# Side-chain replacements in a minibinder against variola virus C7L

The target was the C7L protein of variola virus. Its site consisted of strands and loops, with hydrophobic patches bordered by charged residues.

Target sequence: MNNEIHNNAIAVNYISNNWIPIPPMNSPKLYASGIPANNKLYVVGGLPNPTSVERWFHGNAAWVNMPSLLKPRCNPAMASINNVMYVIGGHSETDTTTEYLLPNHDQWQFGPSTYYPHYKSCALVFGRRLFLVGRNAKFYYKYSNTWSLIDDTIYQRDNPELIIVDNKLLLIGGFYRGS

Starting 67-residue minibinder: MRRLSEADVEVDEDDEDGRPRRVDFSDLSPATRRNIRRFLRLHNRLFDEFGDNAKSFKGWIIILLQS

Predicted structure:
Amino acid sequence: MNNEIHNNAIAVNYISNNWIPIPPMNSPKLYASGIPANNKLYVVGGLPNPTSVERWFHGNAAWVNMPSLLKPRCNPAMASINNVMYVIGGHSETDTTTEYLLPNHDQWQFGPSTYYPHYKSCALVFGRRLFLVGRNAKFYYKYSNTWSLIDDTIYQRDNPELIIVDNKLLLIGGFYRGS
Amino acid sequence: MRRLSEADVEVDEDDEDGRPRRVDFSDLSPATRRNIRRFLRLHNRLFDEFGDNAKSFKGWIIILLQS
Repeated sequence: MNNEIHNNAIAVNYISNNWIPIPPMNSPKLYASGIPANNKLYVVGGLPNPTSVERWFHGNAAWVNMPSLLKPRCNPAMASINNVMYVIGGHSETDTTTEYLLPNHDQWQFGPSTYYPHYKSCALVFGRRLFLVGRNAKFYYKYSNTWSLIDDTIYQRDNPELIIVDNKLLLIGGFYRGS
Repeated sequence: MRRLSEADVEVDEDDEDGRPRRVDFSDLSPATRRNIRRFLRLHNRLFDEFGDNAKSFKGWIIILLQS
């Protein structure tokens, strides 16, 4: 069973177009989610260890285990605001829970629930606001430790991407799933 | 992952109250359209090379889980 789940990875820097080999993670991860933050990569969740969290500093020989998530999660959304890391949804297709890890803390804490479940959603910080797009929701802001619904009229989709080009927010790709 | 085209791109920009507002791709500046096309070409090249093993994340770093 584990022979089909690998811990190897390769990264490319979009700006330099350089391929950078990275060391194997401490555990294999399937359906994990990740986030670059400064000179680090974080990868969370996934099978077979769905509470696993690992961090890698660019240039280091190994990944470092971080505090485990409170809930097992696959395909969660992730973002970082002011060095606070957020993990959103992914416990199930009906999961509205969120967790956050404060800088220099060794335990995740539950945050405010989202209005809709998030599984295979995408999050991105744009203009100091957290945007969240996924199967059941389009865009949310997170400020004052609350979630706000902006738009729920676009097609539902799995695995969208959010990027910023020329100070514009792009929602790219994803798959519509008939409900 | 799958191959992407301009038809797969939805663009928002900030408005006066900080709320995203949808902009048609055809209404973007030529420079912005060029930068979006460059991203799409890179995305599609990585998909062609690595297939379902490629995972794009936030446009900066791609983590590939090799078989």

The structures and outcomes below are computed predictions, untested by experiment. Each step made replacements in the current lead, the best binder up to that point. Target residues are marked as such; all others belong to the binder.

## Step 1: aspartate 12 to phenylalanine, serine 56 to isoleucine, isoleucine 63 to alanine

Asp12, in the first strand, paired its backbone with target Leu169. Ser56, in the third, hydrogen-bonded to target Glu161, and Ile63, in the fourth, grazed target Ala9 and Ile10.

In this variant, predicted binding was far stronger, and it became the current lead. Phe12 kept the pairing and reached target Ile154, Ile56 met target Ala32 and Val43, and Ala63 made no lasting contact. Added hydrophobic contact probably helped, although no single replacement could be credited.

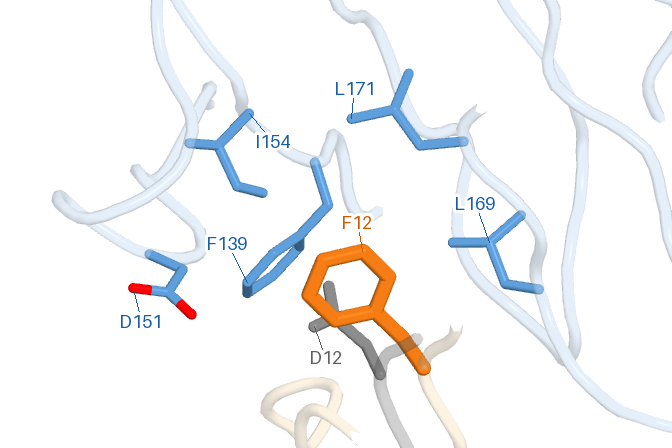
Aspartate 12 to phenylalanine, with the old side chain gray, the new one orange, and target residues including Ile154 and Leu169 blue. These views use one predicted model apiece and draw its polar contacts as dashes; the text counts only contacts that most of the models share.

## Step 2: arginine 2 to phenylalanine, leucine 46 to alanine

Loop residue Arg2 touched target Phe175 and hydrogen-bonded to the backbone of target Gly174. Leu46, in the helix, rested on target Trp19.

The prediction was flat, and the lead stood. Phe2 kept only the contact with target Phe175, while Ala46 scarcely reached the tryptophan. Neither original side chain appeared essential.

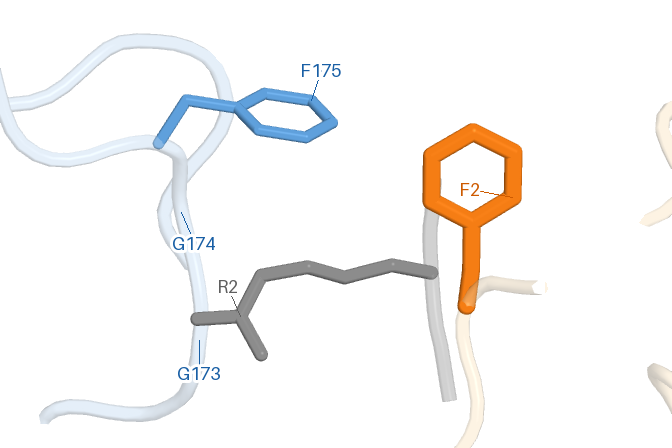
Arginine 2 to phenylalanine, beside target Gly174 and Phe175.

## Step 3: arginine 45 to threonine, phenylalanine 57 to leucine, leucine 65 to glutamine

Helical Arg45 lay against target Trp19, and third-strand Phe57 against target Ala9 and Ile10. Leu65, in the tail, had no regular partner.

The modelled variant seemed to bind about as strongly as the lead and was not kept. Thr45 lost contact, Leu57 met target Gly34, and Gln65 only brushed the surface, suggesting tolerant positions.

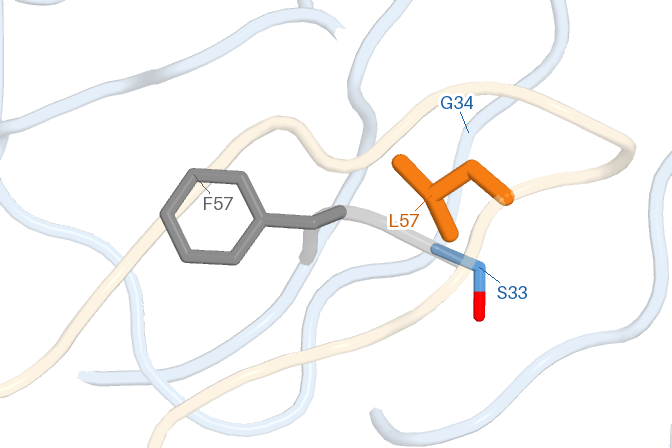
Phenylalanine 57 to leucine near target Ser33 and Gly34, with the old binder overlaid on the new pose.

## Step 4: glutamate 10 to leucine, isoleucine 36 to leucine, phenylalanine 57 to leucine

First-strand Glu10 formed a salt bridge with target Arg157 and paired with target Leu171. Helical Ile36 contacted target Leu170, and Phe57 target Ala9 and Ile10.

Binding was expected to fall, and the variant was dropped. Leu10 preserved the backbone pairing but lost the salt bridge, a plausible cause. Leu36 kept its partner and Leu57 loosened its contacts; either could also have contributed.

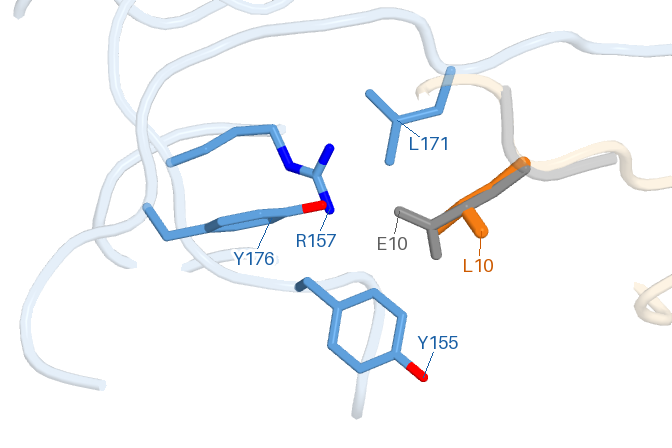
Glutamate 10 to leucine, beside target Arg157 and Leu171.

## Step 5: threonine 32 to arginine, isoleucine 62 to serine, leucine 65 to isoleucine

Helical Thr32 hydrogen-bonded to target Asp166, fourth-strand Ile62 touched target Leu41, and Leu65 was unengaged.

In this variant, computed binding was far weaker than in the lead, which stayed. Arg32 formed a salt bridge with target Asp166, Ser62 lay against target Ile163, and Ile65 remained free. The new charge pair may have been outweighed by arginine's bulk or by lost hydrophobic surface at position 62.

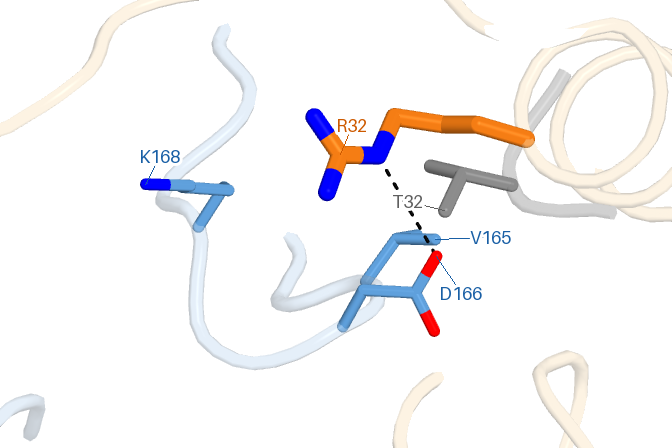
Threonine 32 to arginine, beside target Asp166 and Lys168.

## Step 6: valine 11 to glutamate, proline 20 to tyrosine

First-strand Val11 sat against target Lys168 and Leu170, and second-strand Pro20 against target Phe131 and Ile150.

Predicted binding was down, and the pair was discarded. Glu11 added a salt bridge to target Lys168, while Tyr20 met target Ile154 and hydrogen-bonded to target Arg157. The pose shifted, however, and Val9 left target Leu170, so the new interactions apparently came at the expense of the existing fit.

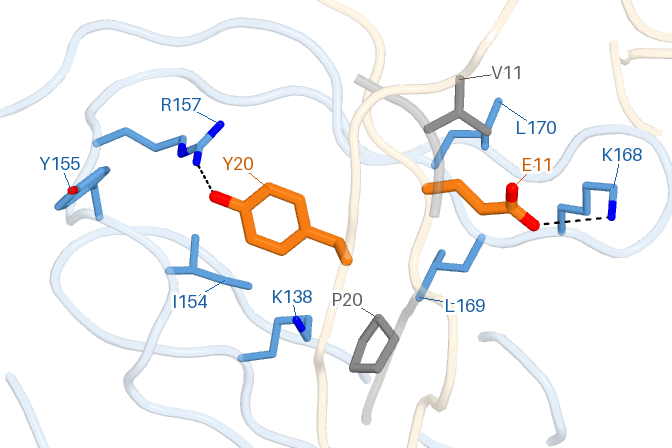
Valine 11 to glutamate and proline 20 to tyrosine near target Ile154, Arg157 and Lys168, with the old binder overlaid on the new pose.

## Step 7: aspartate 8 to tryptophan, glutamate 10 to leucine, lysine 58 to asparagine

In the loops, Asp8 shared a backbone hydrogen bond with target Gly173, and Lys58 touched target Glu161. Glu10 bridged to target Arg157.

The modelled variant seemed to bind less strongly and was set aside. Trp8 added contacts with target Gly174 and Phe175, Asn58 disengaged, and Leu10 touched the arginine without balancing its charge. The missing salt bridge was again a likely contributor.

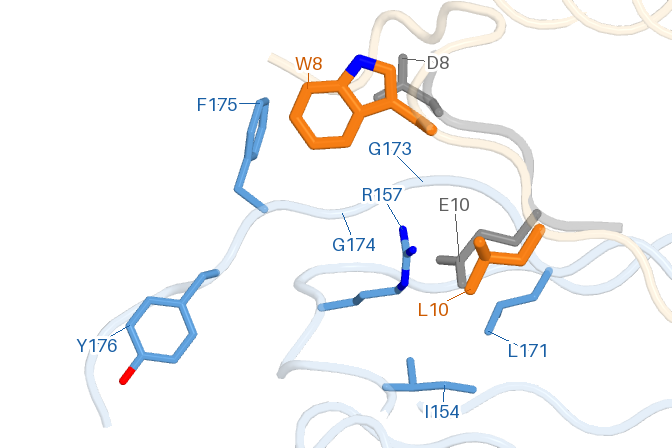
Aspartate 8 to tryptophan and glutamate 10 to leucine, beside target Arg157, Leu171 and Phe175.

## Step 8: methionine 1 to phenylalanine, isoleucine 36 to leucine

Terminal Met1 grazed target Phe175, and Ile36 rested on target Leu170.

The model expected binding to fall, so the lead was retained. Phe1 remained peripheral and Leu36 kept the same partner. The contacts did not explain the loss, although Leu36 had also accompanied the decline in step 4.

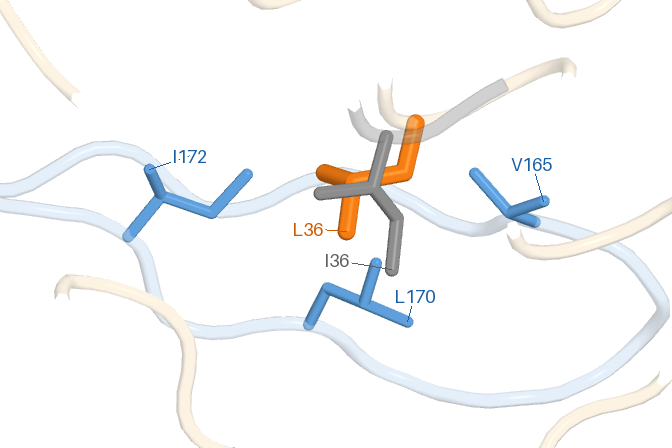
Isoleucine 36 to leucine, among target Val165, Leu170 and Ile172.

## Step 9: phenylalanine 39 to tyrosine, leucine 46 to isoleucine

On the helix, Phe39 sat among target Tyr14, Ile163 and Ile172, and Leu46 touched target Trp19.

In this variant, predicted binding was stronger, and it became the current lead. Both positions kept their partners, and Tyr39 added a hydrogen bond to target Glu161. A hydroxyl reaching a carboxylate without sacrificing ring contacts probably explained the gain, though Ile46 may have shared in it.

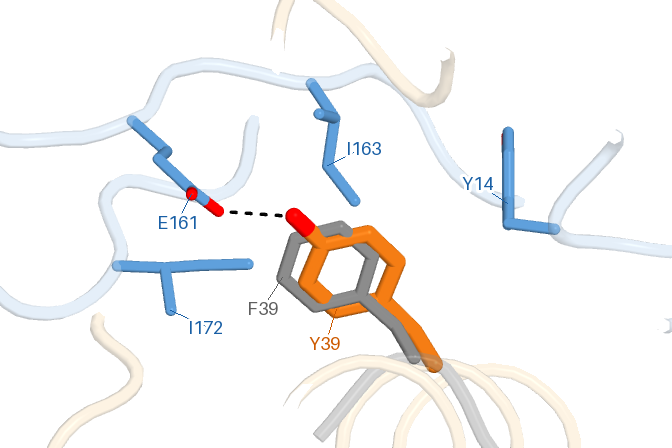
Phenylalanine 39 to tyrosine, among target Tyr14, Glu161, Ile163 and Ile172.

## Step 10: aspartate 52 to glutamate, glycine 59 to alanine

Both residues lay in loops. Asp52 had no stable partner, and Gly59 skimmed the surface around target Tyr14.

Computed binding was flat, and neither replacement was kept. Glu52 stayed free and Ala59 reached target Pro36. Lys58 lost its hydrogen bonds to the target backbone, possibly offsetting the added contact.

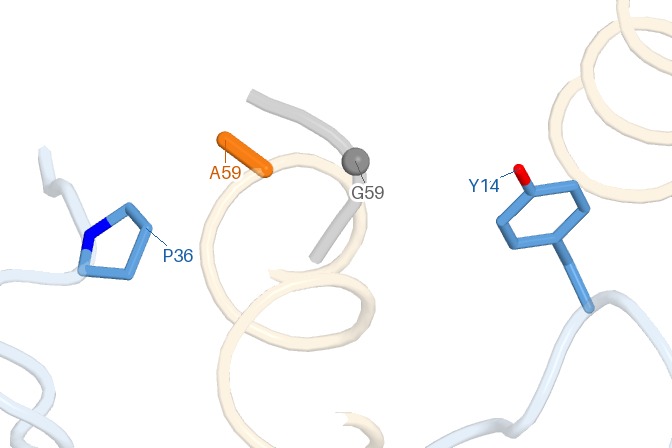
Glycine 59 to alanine, near target Tyr14 and Pro36.

## Step 11: phenylalanine 12 to aspartate, proline 20 to leucine, tyrosine 39 to phenylalanine

Phe12 contacted target Ile154 and Leu169, Pro20 touched target Phe131, and Tyr39 hydrogen-bonded to target Glu161.

The modelled variant appeared to bind less strongly and was dropped. The two reversions removed the hydrophobic contacts at position 12 and the hydroxyl bond at 39. Leu20 spread across target Phe126, Phe131 and Leu169 but apparently could not compensate, consistent with steps 1 and 9.

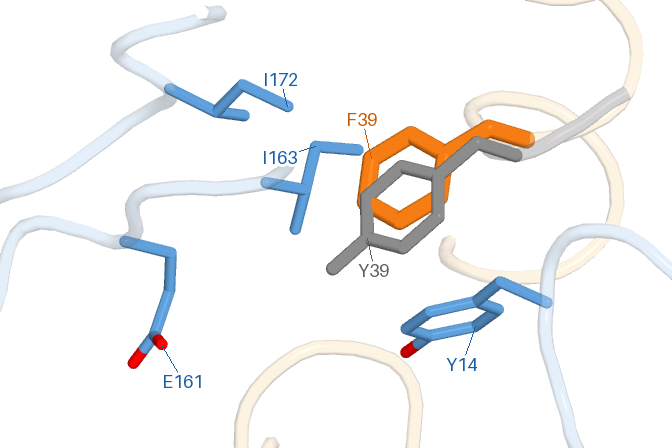
Tyrosine 39 to phenylalanine, beside target Tyr14, Glu161 and Ile163.

## Step 12: glutamate 49 to valine, phenylalanine 57 to tyrosine

Helical Glu49 made no persistent contact, while Phe57 lay over target Ser33 and Gly34 in this lead.

Binding was expected to hold, and the lead was unchanged. Val49 remained unengaged, and Tyr57 hydrogen-bonded to the backbone of target Ala32. That bond may merely have replaced one to water.

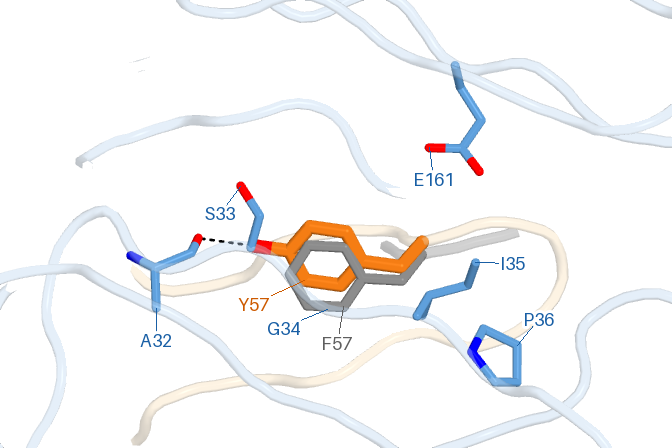
Phenylalanine 57 to tyrosine, beside target Ala32, Ser33 and Gly34.

## Step 13: lysine 55 to arginine, tryptophan 60 to alanine

Third-strand Lys55 hydrogen-bonded to target Ala32 and Asn75. Fourth-strand Trp60 covered target Ala11, Ile20, Pro36 and Leu41.

In this variant, predicted binding was about as strong as in the lead, which stayed. Arg55 retained only target Asn75, and Ala60 only target Pro36. The contacts did not explain why so large a ring could be spared.

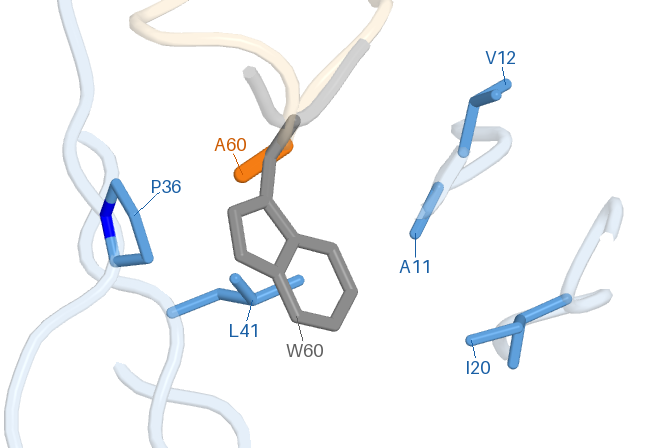
Tryptophan 60 to alanine, among target Ala11, Ile20, Pro36 and Leu41.

## Step 14: valine 11 to aspartate, isoleucine 62 to tyrosine

Val11 contacted target Lys168 and Leu170. Ile62 touched target Ala9 and paired its backbone with target Ile10.

Predicted binding was down, and the variant was discarded. Asp11 formed a salt bridge with target Lys168 but left target Leu170. Tyr62 lost its pairing and met target Leu124 and Ile163. As in step 6, an acid at position 11 accompanied a shifted pose, suggesting a hydrophobic preference, although neither step isolated it.

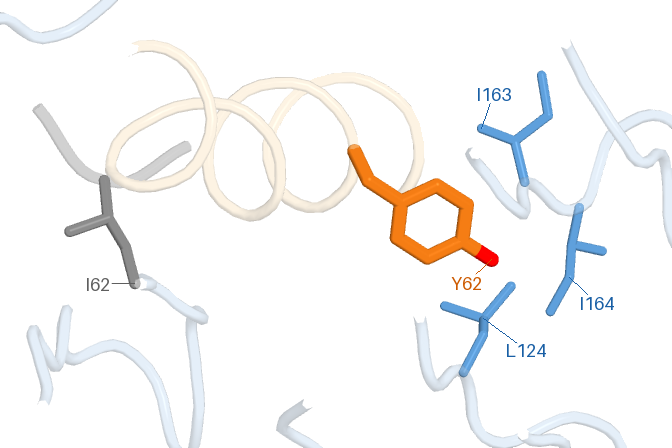
Isoleucine 62 to tyrosine near target Leu124 and Ile163, with the old binder overlaid on the new pose.

## Step 15: leucine 42 to tyrosine, glutamine 66 to glutamate

Helical Leu42 rested on target Val12 and Tyr14, while Gln66, in the tail, brushed target His6.

The modelled variant seemed to bind about as strongly and was not adopted. Tyr42 kept target Tyr14 and traded target Val12 for a hydrogen bond to target Asn17, perhaps an even exchange. Glu66 settled against the histidine.

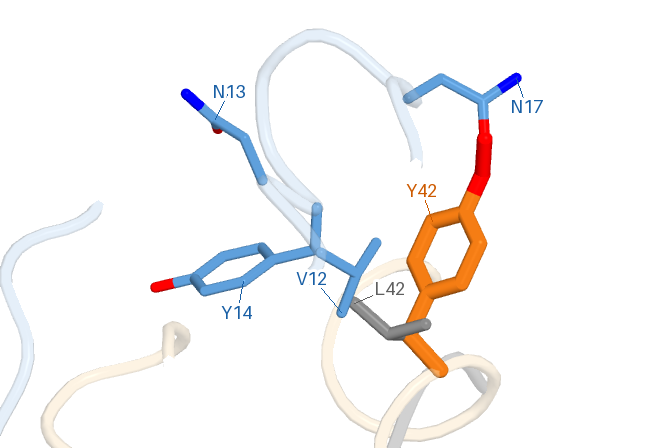
Leucine 42 to tyrosine, beside target Val12, Tyr14 and Asn17.

## Step 16: leucine 42 to tyrosine, leucine 65 to arginine

Leu42 again started against target Val12 and Tyr14, and Leu65 lightly touched target His6.

The model expected binding to hold, and the lead stood. Tyr42 repeated its bond to target Asn17 and Arg65 stayed marginal, supporting the inference that position 42 accepted either side chain.

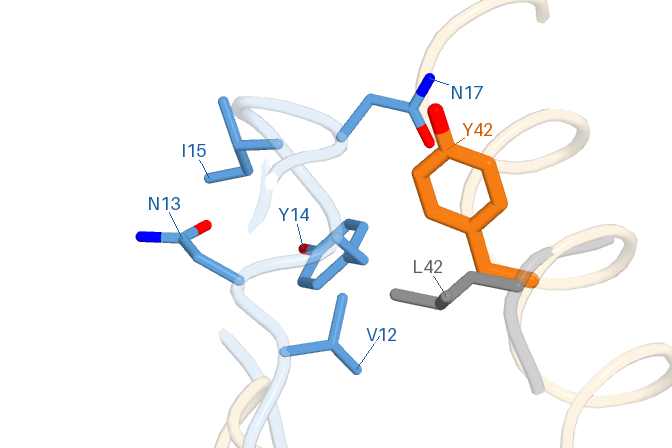
Leucine 42 to tyrosine, near target Tyr14, Ile15 and Asn17.

## Step 17: glutamate 10 to serine, isoleucine 36 to methionine

Glu10 engaged target Arg157 and Leu171, and Ile36 touched target Leu170.

In this variant, computed binding was weaker, and it was dropped. Ser10 kept only the backbone pairing, Met36 kept its partner, and the pose shifted. Serine's short, neutral side chain probably served the arginine poorly, though the loss of Ile36 may also have mattered.

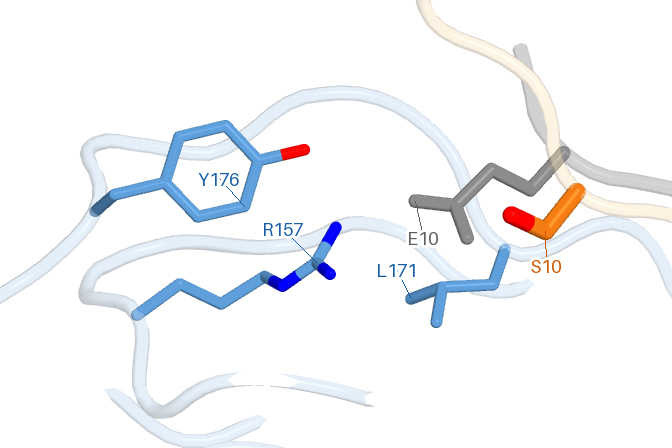
Glutamate 10 to serine, beside target Arg157 and Leu171.

## Step 18: lysine 58 to isoleucine, leucine 65 to tyrosine

Lys58 lay among target Ile35, Pro36 and Leu124 and hydrogen-bonded to the backbone of target Met78 and Ala123. Leu65 grazed target His6.

The prediction was flat, leaving the lead in place. Ile58 made no lasting contact, and Tyr65 only skimmed target Trp56 and His58. The lysine's partners had varied between models, so its contacts may have been loosely held.

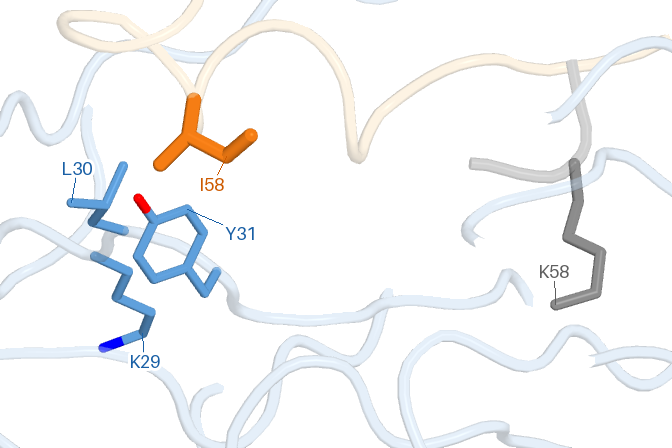
Lysine 58 to isoleucine with target Lys29, Leu30 and Tyr31, the old binder overlaid on the new pose.

## The resulting design and the target's preferences

The best design came from step 9. It carried Phe12, Tyr39, Ile46, Ile56 and Ala63, had a confidently modelled interface, and was predicted to bind far more strongly than the starting binder.

Final sequence: MRRLSEADVEVFEDDEDGRPRRVDFSDLSPATRRNIRRYLRLHNRIFDEFGDNAKIFKGWIIALLQS

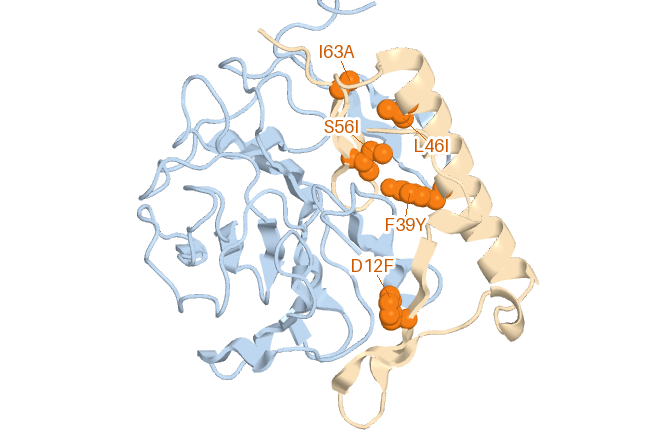
The final complex, with the target pale blue, the binder pale orange, and side chains differing from the start as orange spheres.

The predictions favored an interface carried by the first strand and the helix, although replacements always came in groups and individual roles remained inferences. The strand, paired with target Leu169 and Leu171, did best with glutamate at 10 facing target Arg157, a compact hydrophobic residue at 11, and an aromatic ring at 12 against target Ile154. The helix did best with threonine at 32 beside target Asp166, isoleucine at 36 against target Leu170, and tyrosine at 39, combining ring contacts with a hydrogen bond to target Glu161. Isoleucine at 56 accompanied the large predicted gain, and isoleucine at 62 appeared worth preserving.

The predictions disfavored variants that neutralized position 10, placed an acid at 11, or replaced Thr32, Ile36 or Ile62, even when a new salt bridge formed. Positions 42, 46, 55, 57, 58, 60 and 65 each tolerated some change. Extra contacts there appeared to matter less than preserving the fit of the strand and helix.